Mutating a minibinder against a HEPN domain-containing protein, one mutant at a time

The target is a HEPN domain-containing protein from Rhodobacterales, and the binder is a 70-residue minibinder.

Target sequence: MEEKKATAIGLFNYAHSYAQSAVTLQDNQTDATHWNAPIHFLYFHAIELYLKSYLVAHGADLEVLRKKFGHKVCCLSNEAQALGLEFDDQARSVLRLMFDTDNVITSRYLRIGIHTRLPFTAHFDTCDGLHEQIMPKVYEGVPSGRRPILRDTKET
Starting binder, the first parent: SDEDEENYAFIGRTLEILADFAAWLARRERELPASDGRARRRLARMRAEFLRNLGQFLRDVARYLRERAQ

Predicted complex (target, then binder):
């Protein structure tokens, strides 16, 4: 129980770190740099970790999650939704595209150039919604203190 | 071939996702208060990025289909 709580907090903090790193890269991207693929990877990984943290906070075993679902975001999101997590239409589009991209073997899609991406803002909004919904569950019963804050890109 | 069928299915699913997102953007633009300038500018940037990415995807799909038609 306490081990699962600590694991859920660790996963949540990593999810926040990856999402915030994606934002940092966006804020520092220039015309001379093409960090789109790294930024999408960071957001993708953050979303996966947010979902895993929620499931572990509800008692799931991380090793079982790895073996049963691996990196299948659709399965993780379905389980999280069954436990009360809500997704709006924007988030659902992001998750659907992540699932299709995750299952795509690179060689199958090289000829199409298929790293099709929804806007970074849509990925951030998905992370932000997950952050807000998941934090209360993960930090349930944890004494008051600093909680990680997910900050958006700076306006231009 | 089996690979071509998988590619066509992927293109189809991706087009459905992109169409749903475009519909969401249109709804969000109607719903967002005119007085919320920050949110409207943010949405405009999102729309611009979406259209750029859609254009790149459509060009890639067109190239793929042309190559397969030969």
């Amino acid at each position: 129980m306490e081990e699962k709580k600590a694991t859920a907090i660790g996963l949540f903090n990593y999810a926040h770190s990856y999402a915030q790193s994606a934002v940092t890269l966006q804020d520092n991207q220039t015309d001379a740099t093409h960090w789109n693929a790294p930024i999408h990877f960071l957001y993708f990984h953050a979303i996966e970790l947010y979902l895993k943290s929620y499931l572990v906070a509800h008692g799931a075993d991380l090793e079982v999650l790895r073996k049963k679902f691996g990196h299948k975001v659709c399965c993780l999101s379905n389980e999280a939704q069954a436990l009360g997590l809500e997704f709006d239409d924007q988030a659902r589009s992001v998750l659907r595209l992540m699932f299709d991209t995750d299952n795509v073997i690179t060689s199958r899609y090289l000829r199409i150039g298929i790293h099709t991406r929804l806007p970074f803002t849509a990925h951030f909004d998905t992370c932000d919604g997950l952050h807000e919904q998941i934090m209360p569950k993960v930090y349930e019963g944890v004494p008051s203190g600093r909680r990680p804050i997910l900050r958006d890109t700076k306006e231009t | 071939s089996d690979e071509d069928e998988e590619n066509y299915a992927f293109i189809g699913r991706t087009l459905e996702i992109l169409a749903d997102f475009a519909a969401w953007l249109a709804r969000r633009e109607r719903e967002l208060p005119a007085s919320d300038g920050r949110a409207r500018r943010r949405l405009a940037r999102m729309r611009a990025e979406f259209l750029r990415n859609l254009g790149q995807f459509l060009r890639d799909v067109a190239r793929y289909l042309r190559e397969r038609a030969q």

Every structure described here, and every gain, loss or tie in binding, is a computational estimate; nothing has been measured.

The first mutant is F10V/R42I/R45Q, and it is expected to be a much weaker binder than the parent. Phe10, on the binder's first helix, packs on the target's Asp100, Val104, Tyr109 and Ile114. Arg42, on the second helix, packs on Thr121 and forms salt bridges with Asp125 and Asp152, while Arg45 only comes near Glu155. The model finds no reliable placement for the mutant, so no new contacts can be read. One likely factor is that isoleucine has no charge to offer the two aspartates, but three mutations changed together and none can be blamed alone. The parent stays as it was.

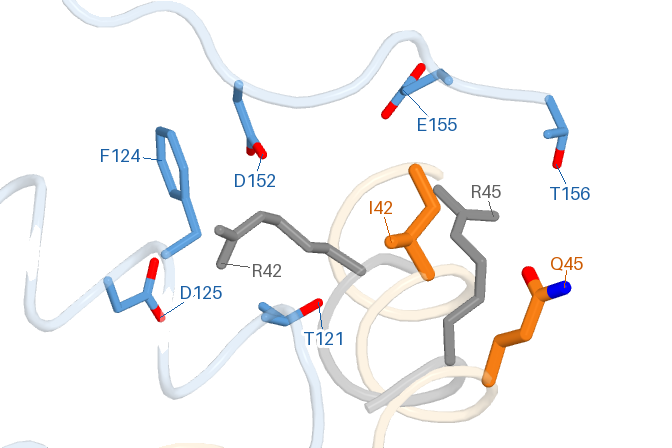
Close-up of R42I and R45Q laid onto the earlier design's pose, with the old side chains gray, the new ones orange and target residues Thr121, Phe124, Asp125, Asp152, Glu155 and Thr156 blue. The close-ups each come from a single predicted structure, whose polar contacts are dashed; the text counts only contacts that most of the models share.

Next comes R38K/R41Q/F50G, all on the second helix. Predicted affinity decreases sharply. In the parent, Arg38 and Arg41 both form salt bridges with the target's Glu155, and Phe50 packs on Leu118 and Pro119. The mutant again has no dependable pose. Lysine keeps the positive charge at 38, but glutamine loses it at 41, and glycine has no side chain with which to cover Leu118 and Pro119. That last loss may well matter most, though the trial cannot separate the three. None is kept.

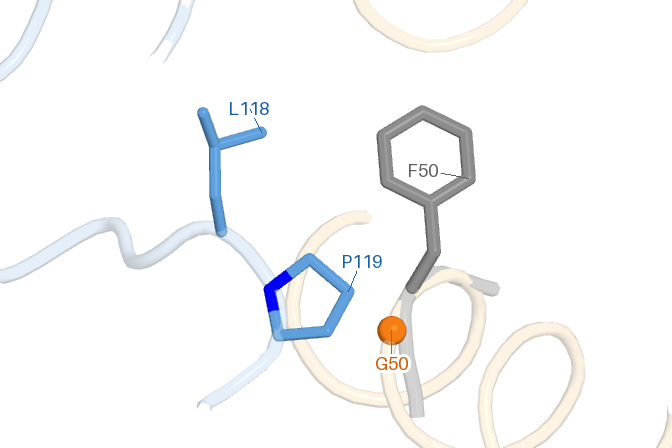
Close-up of F50G laid onto the earlier design's pose, with target residues Leu118 and Pro119.

E49R is a single mutation in the middle of the second helix, and it is strongly disfavored by the calculation. Glu49 packs on the target's Pro119 and Phe120, and its side chain hydrogen-bonds to the backbone of Phe120. With arginine there, the complex is no longer predicted with any confidence. The swap replaces a negative side chain with a longer, positive one, which probably cannot take over the same role. Since nothing else changed, the predicted loss belongs to this mutation. The parent keeps Glu49.

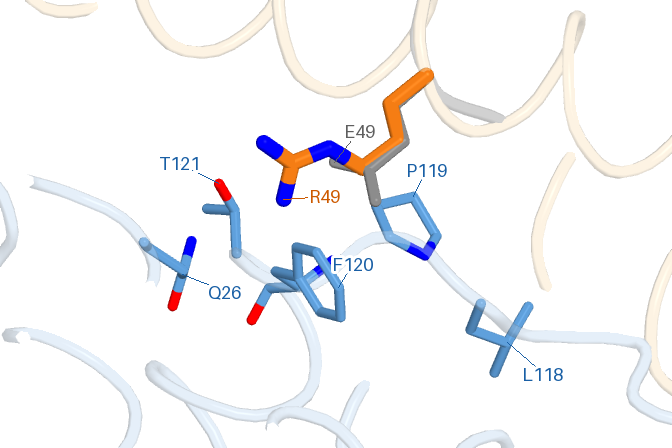
Close-up of E49R laid onto the earlier design's pose, with target residues Gln26, Leu118, Pro119, Phe120 and Thr121.

F10L returns to the first helix, alone this time, and it comes out ahead in the prediction. Phe10 packed on Asp100, Val104, Tyr109 and Ile114; Leu10 packs on Arg108 and Tyr109, and its backbone hydrogen-bonds to Tyr109. Around it, Asn7 gains a hydrogen bond to Arg108, Ile11 now packs on Ile114, and Thr14 hydrogen-bonds to Tyr109, while Asp60 gives up its packing on Ile112. A smaller greasy side chain seems to let its neighbors on the helix engage the target better. F10L is carried forward, so the parent now has Leu10.

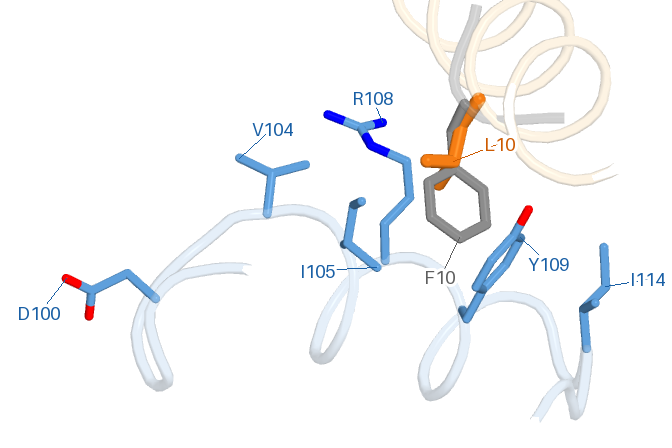
Close-up of F10L, with target residues Asp100, Val104, Ile105, Arg108, Tyr109 and Ile114.

F57L, toward the end of the second helix, is expected to be a weaker binder. In the current parent, Phe57 packs on the target's Ile114 and Thr116. Leu57 packs on Arg117 instead, and nearby Val61 and Tyr64 both lose their packing on Ile114. Leu18 picks up Leu118, which does not seem to compensate. Leucine is still hydrophobic, so the likely shortfall is the size and flatness of the aromatic ring. Phe57 stays.

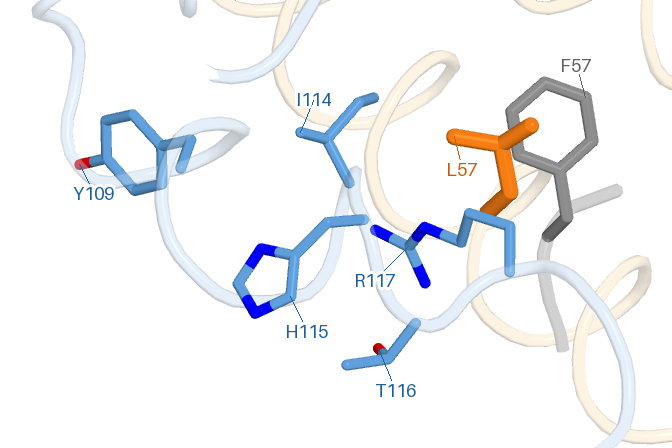
Close-up of F57L, with target residues Tyr109, Ile114, His115, Thr116 and Arg117.

D20E/R27K/E49R is predicted to weaken binding by a wide margin. On the first helix, Asp20 forms a salt bridge with the target's Arg96 and Arg27 forms one with Asp89; on the second, Glu49 packs on Pro119 and hydrogen-bonds to the backbone of Phe120. No trustworthy pose emerges. D20E and R27K both preserve charge, whereas E49R reverses it and was heavily disfavored on its own in the earlier parent. It is therefore the likeliest culprit, although the other two are not cleared. The parent is unchanged.

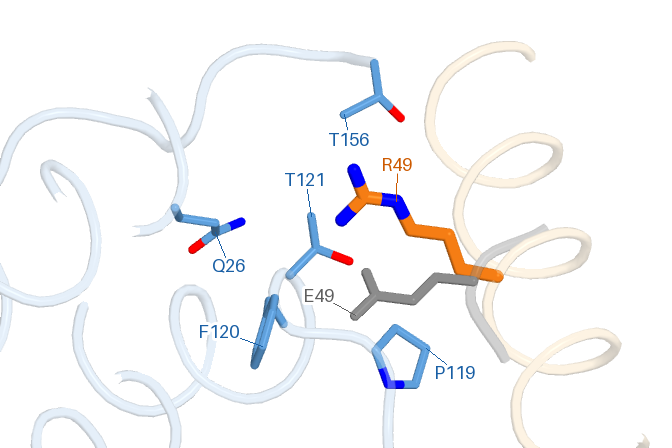
Close-up of E49R, with target residues Gln26, Pro119, Phe120, Thr121 and Thr156.

W24N, on the first helix, leaves predicted affinity essentially level. Trp24 packs on the target's Asp89 and Gln90, and Asn24 hardly contacts either. Arg27 also loses its salt bridge with Asp89. In exchange, Phe21 and Met46 pack on Gln90, and Arg28 hydrogen-bonds to it. These new contacts may offset the lost ones, which suggests that the large ring at 24 is not essential. With no advantage shown, the parent keeps Trp24.

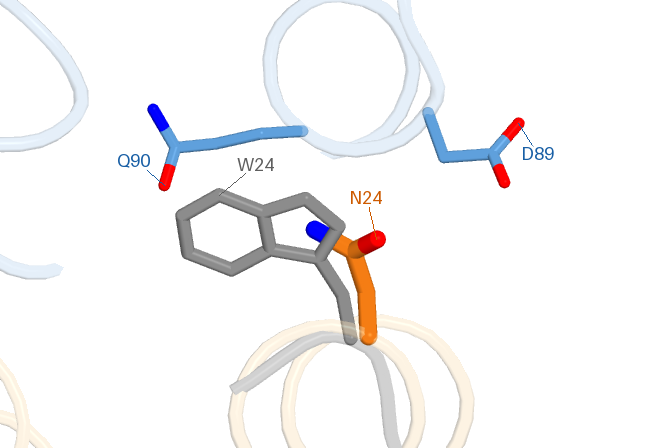
Close-up of W24N, with target residues Asp89 and Gln90.

L10A/E16L/N53A falls behind the parent in the prediction. Leu10 packs on Arg108 and Tyr109, but Ala10 is left with only a faint contact to Val104. Position 16 sits near Arg96 without engaging it much, before or after. On the second helix, Asn53 hydrogen-bonds to the backbone of Arg117, while Ala53 merely packs on that residue. Tyr64 also loses Ile114, and Arg45 gains a hydrogen bond to Thr153. Alanine's small size at position 10 is a reasonable suspect, but the three mutations are not separated. None is carried forward.

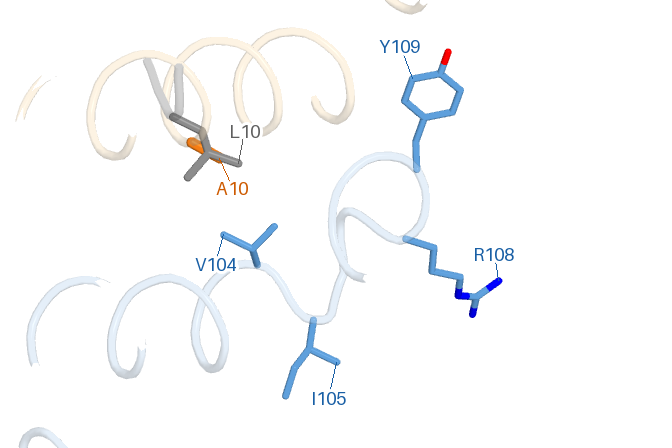
Close-up of L10A, with target residues Val104, Ile105, Arg108 and Tyr109.

I11V/D20P/R27H, all on the first helix, is expected to be a far weaker binder. Ile11 packs on the target's Ile114, and Val11 keeps only light contact with Ile114 and Tyr109. Asp20 and Arg27 lose their salt bridges with Arg96 and Asp89, and their replacements hold no stable contact. Proline is well known to disrupt helices, so D20P is the probable main problem, though the trial does not isolate it. The parent stays put.

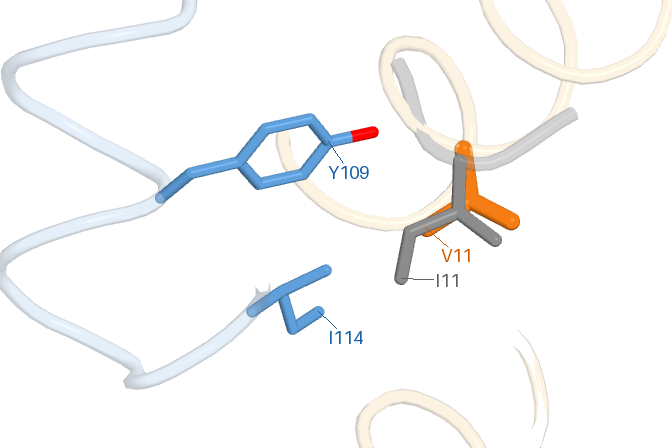
Close-up of I11V, with target residues Tyr109 and Ile114.

I17Q tests the middle of the first helix by itself, and predicted affinity decreases. Ile17 packs on the target's Ser93, Arg96 and Leu97. Gln17 still packs on Arg96 and Leu97, and its side chain adds hydrogen bonds to the backbone of Leu97 and to Asp100. Yet contact with Ser93 is gone, Phe21 loses Ser93 too, and Trp24 loses Asp89. The new hydrogen bonds apparently do not repay the loss of a greasy side chain here. Ile17 remains.

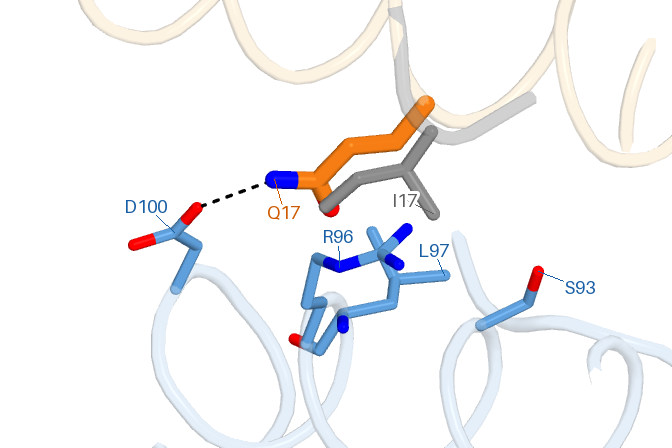
Close-up of I17Q, with target residues Ser93, Arg96, Leu97 and Asp100.

F57Y makes no real difference in the calculation. Tyr57 keeps the packing of Phe57 on Ile114 and Thr116 and adds His115. Meanwhile Asp60 loses its hydrogen bonds to His115, both to the backbone and to the side chain. The aromatic ring is retained, which probably explains why tyrosine is tolerated where leucine was not. The parent keeps Phe57.

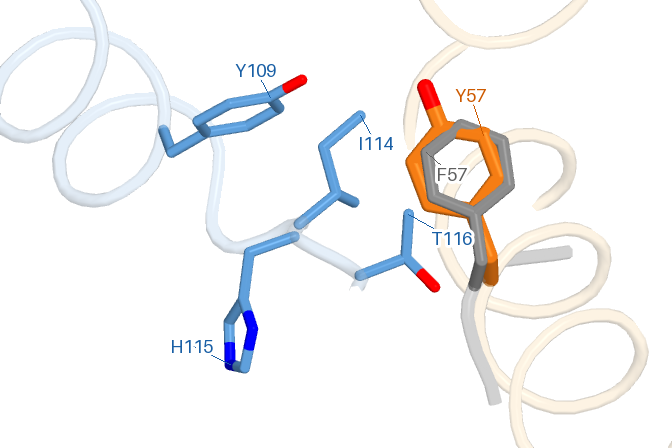
Close-up of F57Y, with target residues Tyr109, Ile114, His115 and Thr116.

E3Y/N53W/V61E is strongly disfavored by the calculation. On paper it adds contacts: Tyr3 packs on Tyr109, Trp53 packs on Asn36, Arg117 and Phe120, and Glu61 forms a salt bridge with Arg111 while still packing on Ile114. But the whole binder shifts on the target. Glu6 loses its packing and salt bridge with Arg108, and Asn7 loses its hydrogen bond to the same residue. Bulky tryptophan in place of asparagine may help push the binder out of place, but the mutations came together. All three are dropped.

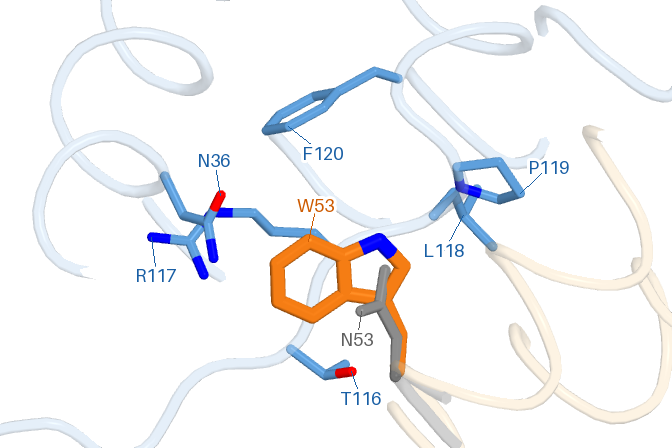
Close-up of N53W, with target residues Asn36, Thr116, Arg117, Leu118, Pro119 and Phe120.

I17D goes back to the middle of the first helix, and it too is predicted to weaken binding. Asp17 packs on Arg96 and Leu97 and gains a salt bridge with Arg96, but it no longer packs on Ser93 and it sits close to the target's Asp100. Two negative charges repel, which likely adds to the cost of losing isoleucine's hydrophobic surface. Ile17 is retained.

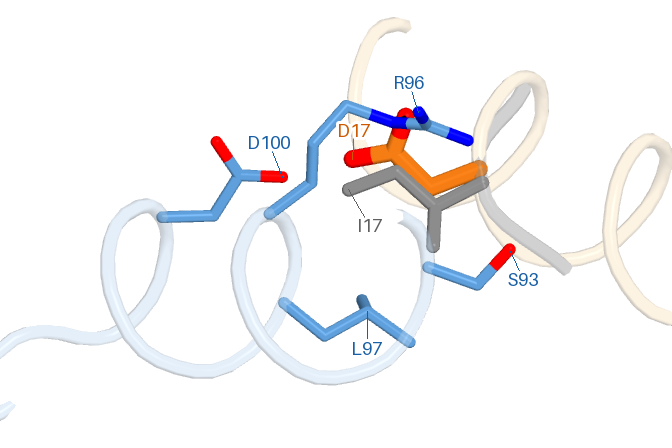
Close-up of I17D, with target residues Ser93, Arg96, Leu97 and Asp100.

E16L/N53K/F57Y is expected to bind much more weakly. Glu16 sits loosely near Arg96, Asn53 hydrogen-bonds to the backbone of Arg117, and Phe57 packs on Ile114 and Thr116. The model cannot place this mutant with confidence. F57Y alone was neutral, so suspicion falls on the other two mutations or on the combination. Lysine at 53 brings a positive charge toward Arg117, a plausible source of trouble. The parent is not updated.

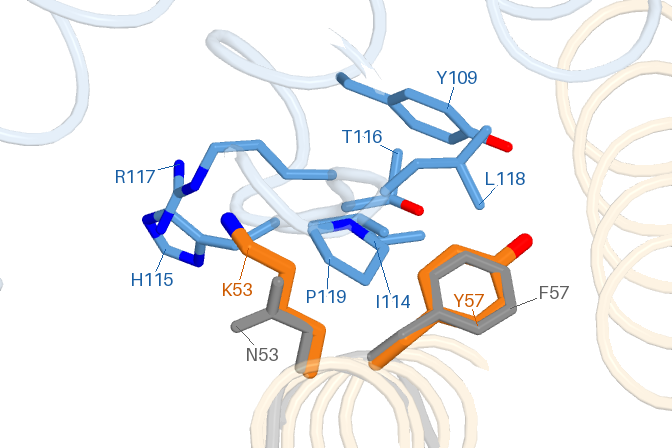
Close-up of N53K and F57Y laid onto the earlier design's pose, with target residues Tyr109, Ile114, His115, Thr116, Arg117, Leu118 and Pro119.

L10S/M46L/F57N comes out behind in the prediction. Ser10 swaps leucine's packing on Arg108 and Tyr109 for a hydrogen bond to Arg108. Leu46 keeps Met46's packing on Pro119 and Thr121 and adds Ala122. Asn57 holds on to Thr116 and hydrogen-bonds to the backbone of Arg117, but loses Ile114. Glu6 also lets go of Arg108. Two greasy side chains have become polar, which probably hurts more than M46L does, though this remains a guess. Nothing is kept.

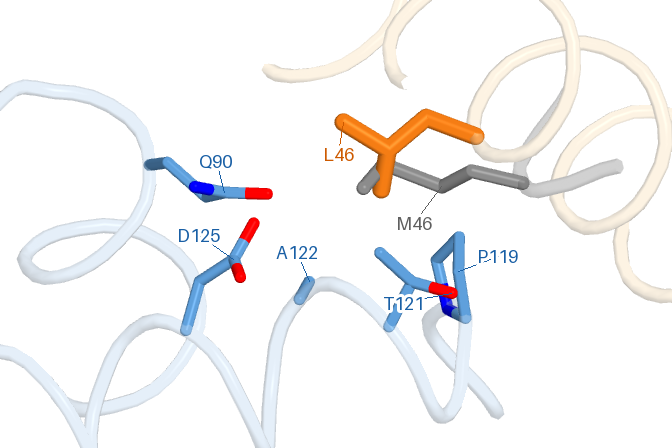
Close-up of M46L, with target residues Gln90, Pro119, Thr121, Ala122 and Asp125.

N7D/F21Y/F57R sees predicted affinity drop steeply. Asp7 turns a hydrogen bond to Arg108 into salt bridges with Arg108 and Arg111. Tyr21 gains Gln90 but loses Ser93, while keeping Leu118, Pro119 and Ala122. Arg57 still packs on Ile114 and Thr116 and hydrogen-bonds to the backbone of Gly113. Ile11 and Asp60 lose their packing on Ile114, and Thr14 loses its hydrogen bond to Tyr109. These contacts do not explain so large a fall. The parent stands.

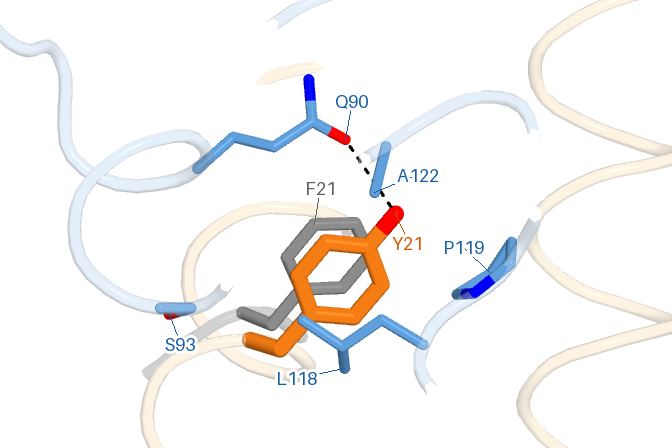
Close-up of F21Y, with target residues Gln90, Ser93, Leu118, Pro119 and Ala122.

L10F/T14R/N53L is favored by the calculation over the parent. Phe10 packs on Arg108, Ile112 and Ile114. Thr14 packed on Thr116 and hydrogen-bonded to Tyr109; Arg14 forms a salt bridge with Asp100, hydrogen-bonds to that residue's backbone and to Thr116, and packs on Leu97. Leu53 gives up asparagine's hydrogen bond to the backbone of Arg117 but packs on Arg117, Leu118 and Pro119. Glu16 gains a salt bridge with Arg96, while Glu49 loses its hydrogen bond to Phe120. Opposite charges at 14 and greasy contact at 53 are likely contributors, but the credit is shared. All three are carried forward, which restores the original Phe10.

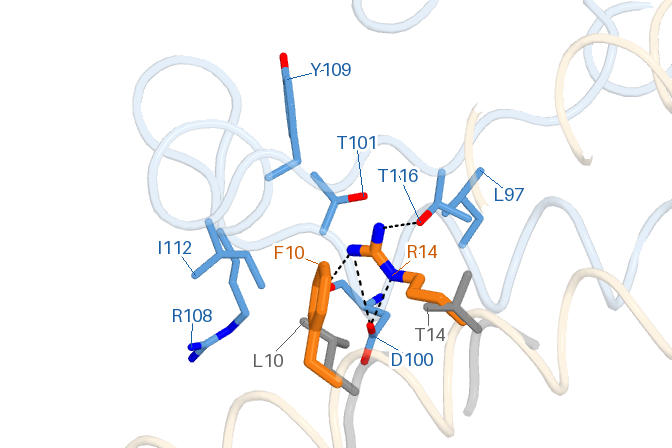
Close-up of L10F and T14R, with target residues Leu97, Asp100, Thr101, Arg108, Tyr109, Ile112 and Thr116.

F10Y is rated about equal to the new parent. Tyr10 keeps Ile112 and Ile114, trades Arg108 for Val104, and hydrogen-bonds through its side chain to the backbone of Ile114. The ring is preserved, and the extra hydrogen bond brings no visible predicted gain. Phe10 stays.

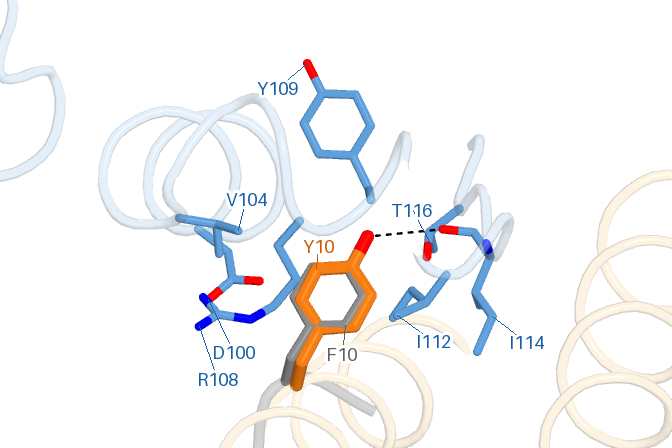
Close-up of F10Y, with target residues Asp100, Val104, Arg108, Tyr109, Ile112, Ile114 and Thr116.

E49Q/F50L/L53I, all on the second helix, is expected to be a weaker binder. Gln49 still packs on Pro119 and gains hydrogen bonds to Thr121 and to the backbone of Phe120 and Thr121. Leu50 keeps Pro119 but loses Leu118, and Ile53 touches the same residues as Leu53. On the first helix, Asn7 and Phe10 lose Arg108, and Glu16 loses its salt bridge with Arg96. The smaller side chain at 50 may contribute, but the trial does not settle it. The parent is kept.

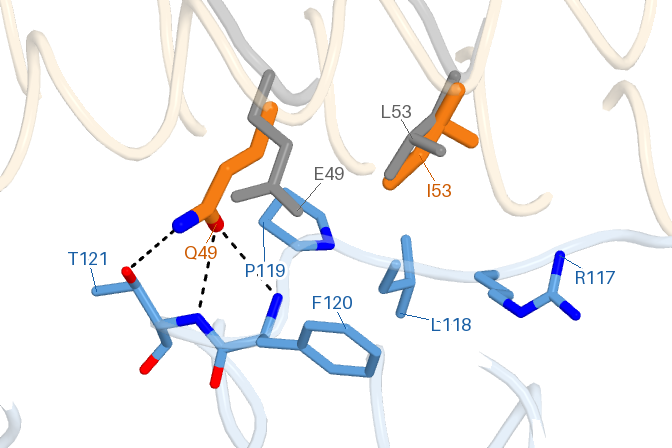
Close-up of L53I and E49Q, with target residues Arg117, Leu118, Pro119, Phe120 and Thr121.

The best design overall is therefore the L10F/T14R/N53L mutant. Because position 10 is phenylalanine again, it differs from the starting binder only by T14R and N53L, and it is predicted to bind far better than that start.

Best design: SDEDEENYAFIGRRLEILADFAAWLARRERELPASDGRARRRLARMRAEFLRLLGQFLRDVARYLRERAQ

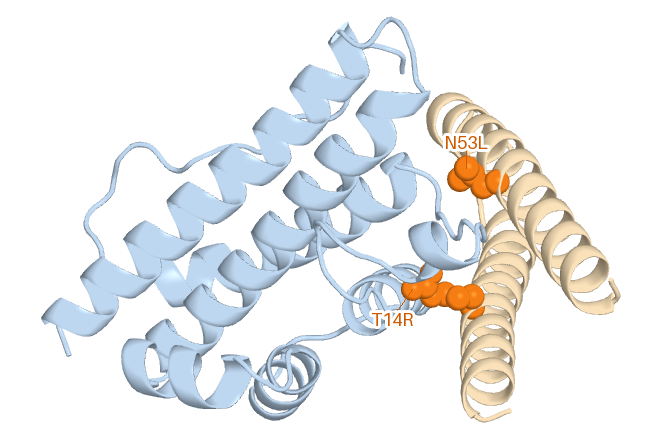
The whole final complex, with the target pale blue, the binder pale orange, and the side chains that differ from the start shown as orange spheres.

What does this target want from a binder? The predictions favor a greasy core flanked by matched charges. On the first helix, position 17 wants a hydrophobic side chain against Ser93, Arg96 and Leu97; glutamine and aspartate each lose there alone. Position 10 wants a sizable hydrophobic or aromatic residue. Leucine, phenylalanine and tyrosine all appear in well-rated designs, while valine, alanine and serine appear only in losing combinations. On the second helix, position 57 favors an aromatic ring near Ile114 and Thr116: tyrosine matches phenylalanine, and leucine falls short. Phe50 and Leu53 cover Leu118 and Pro119, and leucine at 53 belongs to the best design, though its own share is unproven.

For charge, the predictions favor arginines facing the target's acids: Arg13 and Arg14 at Asp100, Arg27 at Asp89, and Arg42 at Asp125 and Asp152. Acidic Glu16 and Asp20 suit Arg96. Support for these pairs comes from the modelled contacts and from combined mutations, so it is softer. The clearest thing to avoid is arginine at 49. Proline within the first helix and lysine or tryptophan at 53 also look risky, though each was tried only in company. Trp24 appears replaceable, at least by asparagine. Finally, extra hydrogen bonds or salt bridges are a poor guide by themselves: several mutants gain them and are still predicted to bind less well.